# Varying a nanobody against a NIPSNAP domain-containing protein

Our target is a NIPSNAP domain-containing protein from Paenibacillus: MCIVFVEYRIDASYRLPYLEWSQRLRDDFPQVELYEGTDQPGLFVELWSGLSDEQYRFMRAVRTRKDEYAAEPGAWDGIDPERWASLGQWVPGGCAKIHIWQFQKVK

Our starting binder is a nanobody: QLQLVESGGGLVQAGGSLRLSCTASGSIYDMAWFRQGPGKEREFVAVINWKDGGTYYVDSVKGRFTISRDNAKNTLYLQMNSLKSEDTAVYYCAADSPYSPDTEIYWGKGTRVTVSS

Predicted structure:
Amino acid sequence: MCIVFVEYRIDASYRLPYLEWSQRLRDDFPQVELYEGTDQPGLFVELWSGLSDEQYRFMRAVRTRKDEYAAEPGAWDGIDPERWASLGQWVPGGCAKIHIWQFQKVK
Amino acid sequence: QLQLVESGGGLVQAGGSLRLSCTASGSIYDMAWFRQGPGKEREFVAVINWKDGGTYYVDSVKGRFTISRDNAKNTLYLQMNSLKSEDTAVYYCAADSPYSPDTEIYWGKGTRVTVSS
Repeated sequence: MCIVFVEYRIDASYRLPYLEWSQRLRDDFPQVELYEGTDQPGLFVELWSGLSDEQYRFMRAVRTRKDEYAAEPGAWDGIDPERWASLGQWVPGGCAKIHIWQFQKVK
Repeated sequence: QLQLVESGGGLVQAGGSLRLSCTASGSIYDMAWFRQGPGKEREFVAVINWKDGGTYYVDSVKGRFTISRDNAKNTLYLQMNSLKSEDTAVYYCAADSPYSPDTEIYWGKGTRVTVSS
């Protein structure tokens, strides 16, 4: 059983467009929960559950490698790489500052 | 409870101008305009930070639209110049308020802008 953890900071000037985008993300993907740092306003964490390894690799490739389309076609049916394009514009330092890790449950 | 009331929408010819207003009933941190065109997803247009007055725009409206606010009146404005048919949409006011107990956006009901060619 794995989870995928995504962490980034949102520029304060783009907070409203980010929050709107994030609501649409949560409406479309019940697998994700979103959190903001209680002591770190503007630091956001997405917690994804139930993703396959293929979906994790697709998400990492698309969300962190903006300058080319690296994901295999059909790796995650119904996910348009352009959905993520706005997020990099709102993160100081761009897509390079979107940190994505997969964690395995410790038995 | 924060309420946002938009006004100023209407029918205008391409190349024309229109000014939208949004009045808030309470204290606000940031305010923004979003729009939803026919058959499209809602998109960000412009935002203004209430503290330092910093503004940001989607590329398609830069140089044509100006966001501003009057803090004394709790009112957000969007001056829209050189309007194009692709600017046709319902325009929504949005705010992030200090009275929100969680991370939450407050939305107005929208005002319709139609740009005829």

Numbering runs sequentially along each chain, not by an antibody scheme. Every structure and outcome here is predicted by a model, not measured in an experiment.

Let's get to know the site. On the target, a loop carrying S13 and Y14 leads into a helix, where nonpolar L16, P17 and L19 lie among charged R15, E20 and R24. Each trial alters the best binder so far, which we call the parent.

## 1. V47Y

With V47Y applied, predicted binding to the target is greatly reduced. The binder's V47 only grazes target S13 and L16, and with tyrosine there, no reliable bound arrangement emerges. The likely reading is that an aromatic ring needs more room than this spot offers.

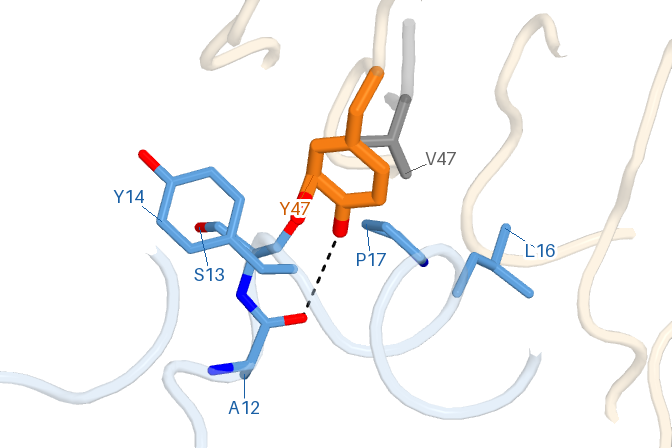
V47Y near target A12, S13, Y14, L16 and P17, with the old side chain gray, the new one orange and target residues blue. Only one of the repeated predictions is pictured each time, with dashes for its possible hydrogen bonds; some don't hold up in repeat predictions, and the text doesn't count them.

## 2. D96W

The binder bearing D96W falls far below the parent in the predictions. Its original aspartate forms a salt bridge with target R15 and rests against L16, whereas the variant cannot be placed with confidence. Tryptophan removes the charge and adds considerable bulk, which may crowd the helix.

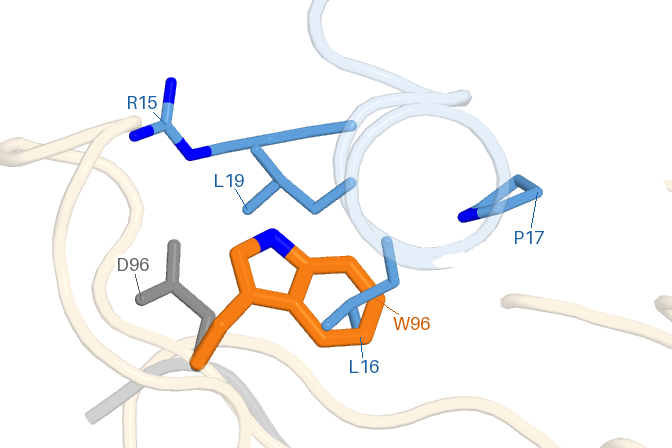
D96W laid onto the parent's pose, beside target R15, L16, P17 and L19.

## 3. A32Y

With A32Y, the binder is expected to bind far less tightly. The alanine's methyl group sits against target L16, and the tyrosine version yields no convincing complex. Where a methyl already reaches the target, a ring probably cannot fit.

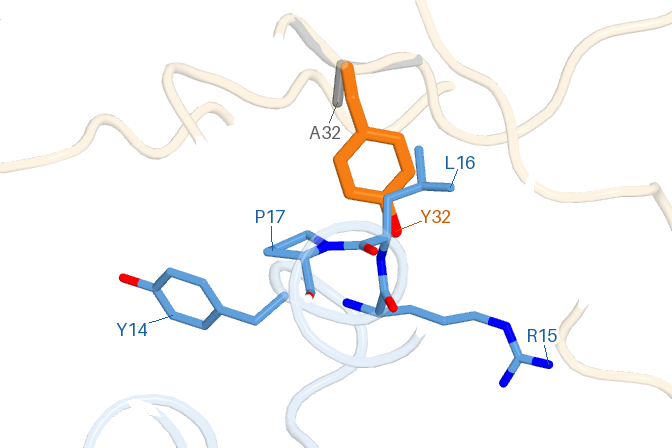
A32Y laid onto the parent's pose, beside target Y14, R15, L16 and P17.

## 4. S97I

With S97I applied, predicted binding is about the same. Neither serine nor isoleucine makes lasting contact with the target, so the added nonpolar surface apparently has nothing to bury itself against. We keep the starting design as the parent.

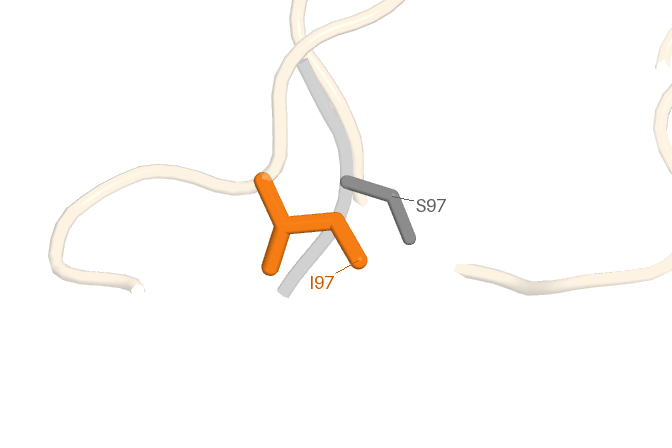
S97I, with no target residue close enough to be drawn.

## 5. D30A and Y56P

The binder bearing D30A and Y56P is predicted to outperform the parent, and we carry both changes forward. At binder position 30, aspartate presses against target L16, while alanine just brushes it. At 56, proline keeps tyrosine's contacts with target S13 and Y14 but gives up the hydrogen bond to S13.

Other binder residues adjust too. N49 gains a hydrogen bond to the backbone of target S13, V47 meets P17, D96 eases off L16, and R42 comes near the like-charged R24. Taking a charge away from a leucine's side may help, but we cannot credit either change alone.

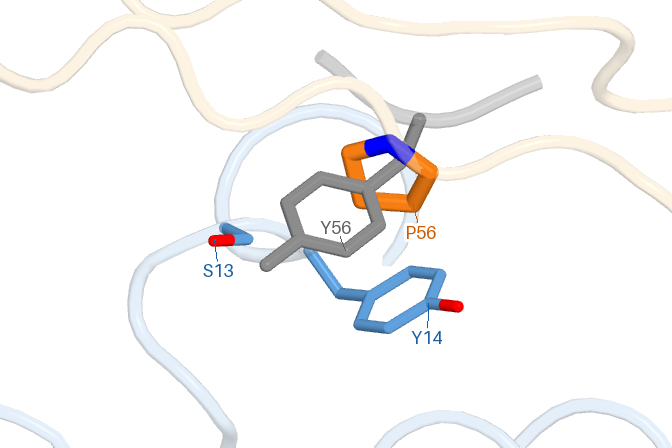
Y56P beside target S13 and Y14.

## 6. A30T

With A30T, the binder is expected to bind less tightly. Threonine makes fuller contact with target L16 than alanine does, but the binder's V47 loses its hold on that same leucine. Perhaps a larger, more polar residue at 30 disturbs how L16 is seated.

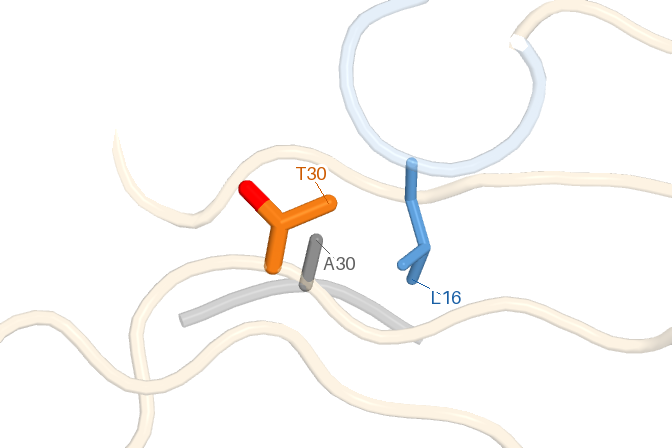
A30T beside target L16.

## 7. N49F

With N49F applied, modelled binding drops sharply. The binder's N49 lies against target S13 and hydrogen-bonds to its backbone; with phenylalanine, we get no trustworthy complex. The ring cannot make that bond and is much larger, and either fact could explain the loss.

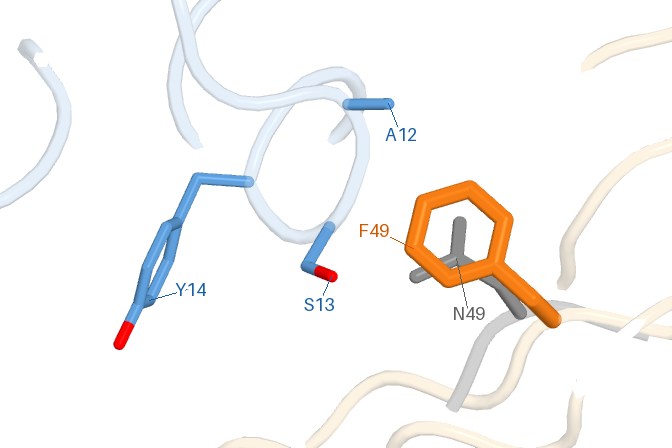
N49F beside target A12, S13 and Y14.

## 8. D96T

The binder bearing D96T beats the parent in the predictions and takes its place. By now, the binder's D96 has no salt bridge and only skims target R15, L16 and L19. Threonine settles against L16. Around that leucine, the binder's F34 gains contact while V47 and I105 lose it. Plausibly, a compact neutral residue suits this nonpolar patch better than a poorly paired charge.

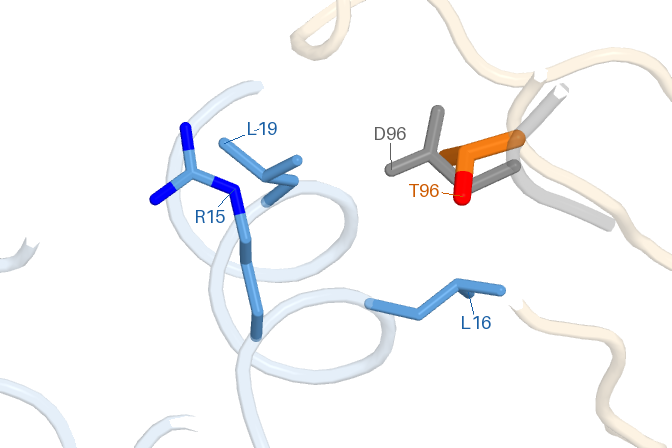
D96T beside target R15, L16 and L19.

## 9. A30M and I105W

With A30M and I105W, the binder is expected to bind much more weakly. In this parent, A30 rests on target L16, and I105 on target L19 and E20. The variant has no dependable placement. Both changes add bulk where the surfaces already meet, so crowding is likely, though we cannot say which is responsible.

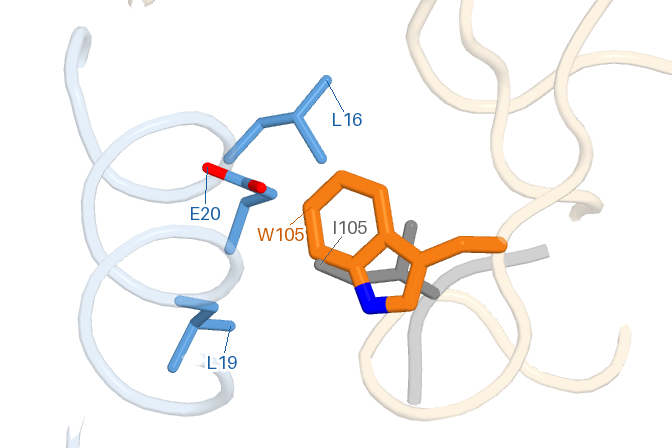
I105W beside target L16, L19 and E20.

## 10. I105L

With I105L applied, computed binding is reduced. Leucine keeps isoleucine's contacts with target L19 and E20 and even adds L16, so the contacts do not explain the loss. The two side chains differ in where they branch, which suggests that shape matters here.

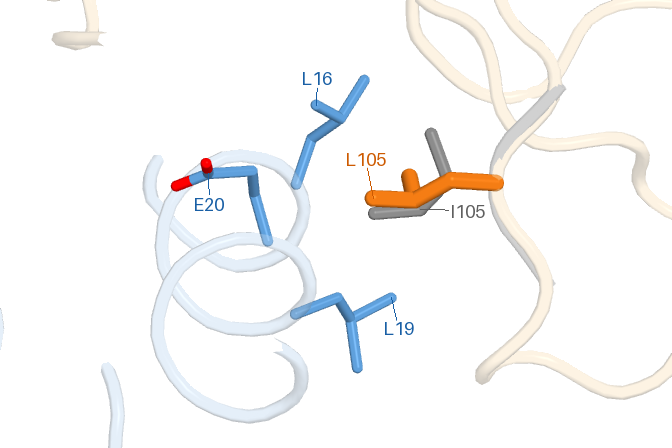
I105L beside target L16, L19 and E20.

## 11. I105V

The binder bearing I105V is predicted to trail the parent by a wide margin. Valine branches like isoleucine but is a carbon shorter, and it keeps target L19 while losing E20. This position seems to need isoleucine's reach as well as its shape.

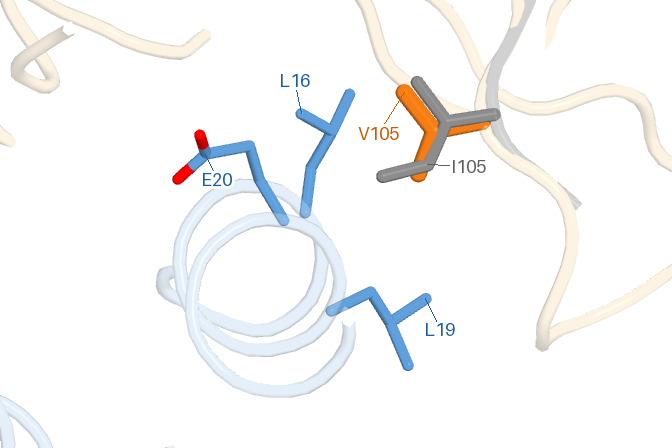
I105V beside target L16, L19 and E20.

## 12. T103A

With T103A, the binder is expected to hold on less tightly. Both residues lie against target L19, so the contacts offer no clear cause. Threonine's hydroxyl or its particular size may provide a fit that alanine lacks.

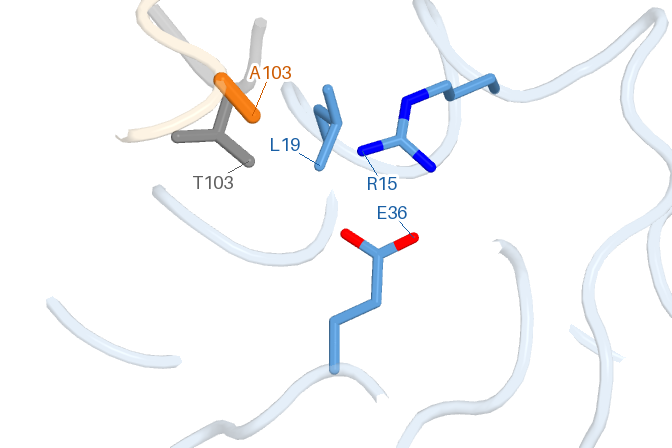
T103A beside target R15, L19 and E36.

## 13. P56R

With P56R applied, predicted binding is enhanced, and this becomes our parent. Arginine keeps proline's contacts with target S13 and Y14 and adds a hydrogen bond to S13, while the binder's N49 loses its bond to that residue's backbone. A long, flexible donor may suit this loop. Remember, though, that the starting tyrosine also bonds to S13, so the bond alone may not be the whole story.

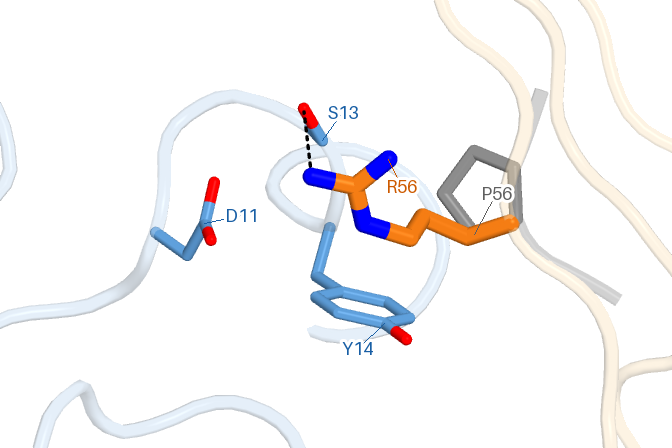
P56R beside target D11, S13 and Y14.

## 14. R56K and T96V

The binder bearing R56K and T96V underperforms the parent in the predictions. Lysine preserves the positive charge and the contacts with target S13 and Y14, but not the hydrogen bond. Valine, with a methyl in place of threonine's hydroxyl, trades firm contact with target L16 for a light touch on L16 and L19. Either loss could matter.

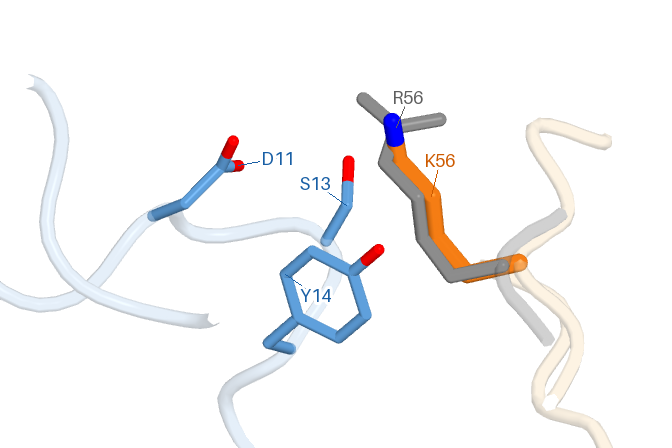
R56K beside target D11, S13 and Y14.

## 15. T103I

With T103I, the binder is expected to bind more weakly. Threonine sits against target L19, yet the larger isoleucine hardly reaches it. Since smaller and larger nonpolar replacements both fall short, we can infer a preference for a modest, polar side chain.

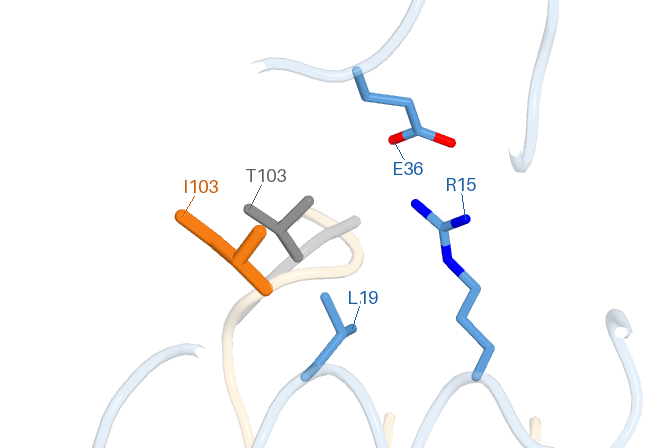
T103I beside target R15, L19 and E36.

## 16. I105L alongside R56

With I105L applied to the parent that now carries R56, modelled binding is again reduced. Leucine adds target L16 to isoleucine's L19 and E20, and this time the binder's V47 also gains L16. Once more the contacts leave the result unexplained, and we keep isoleucine.

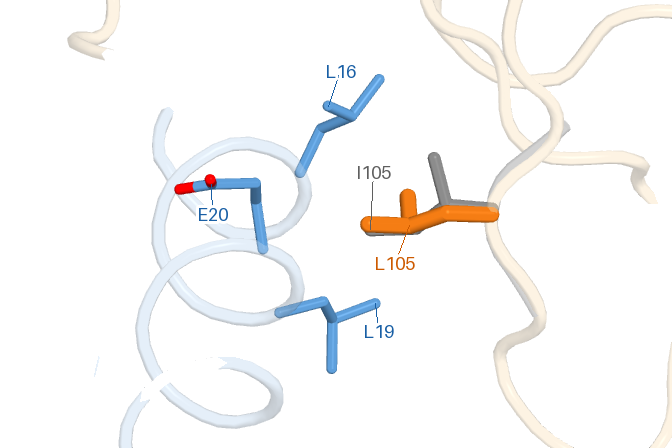
I105L near target L16, L19 and E20.

## The best design

The top-ranked variant comes from trial 13: QLQLVESGGGLVQAGGSLRLSCTASGSIYAMAWFRQGPGKEREFVAVINWKDGGTRYVDSVKGRFTISRDNAKNTLYLQMNSLKSEDTAVYYCAATSPYSPDTEIYWGKGTRVTVSS

It differs from the start by D30A, Y56R and D96T. It ranks far above the start in predicted binding, although confidence in its modelled interface is only moderate.

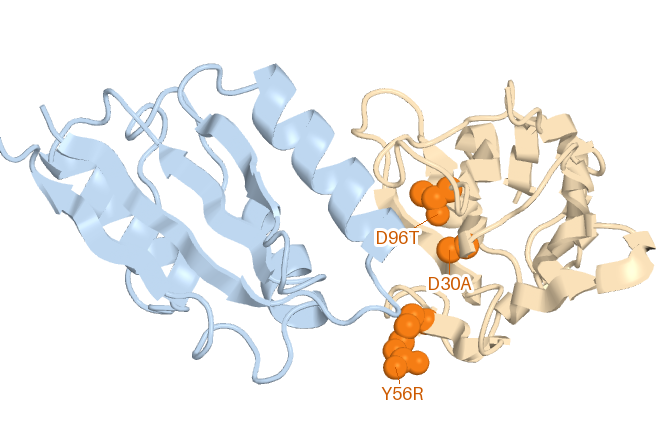
The whole final complex, with the target pale blue, the binder pale orange and the side chains from D30A, Y56R and D96T as orange spheres.

## What this target wants from a binder

The predictions favor compact, uncharged binder residues around target L16: alanine at 30 and 32, and threonine at 96. Against target L19, they prefer threonine at 103 and isoleucine at 105, which also reaches E20. At the target's S13 and Y14, they favor arginine at 56, which offers both packing and a hydrogen bond.

The binder's aromatic F34, F44 and W107 together cover target Y14, L16, P17 and E20, while its E41 and R42 form salt bridges with target R24 and E20, respectively. These carry much of the modelled interface, but no trial tests them.

Above all, the predictions argue against large aromatics at binder positions 32, 47, 49 and 96, and against even conservative swaps at 105. They appear to reward a close match in shape over simply touching more of the target.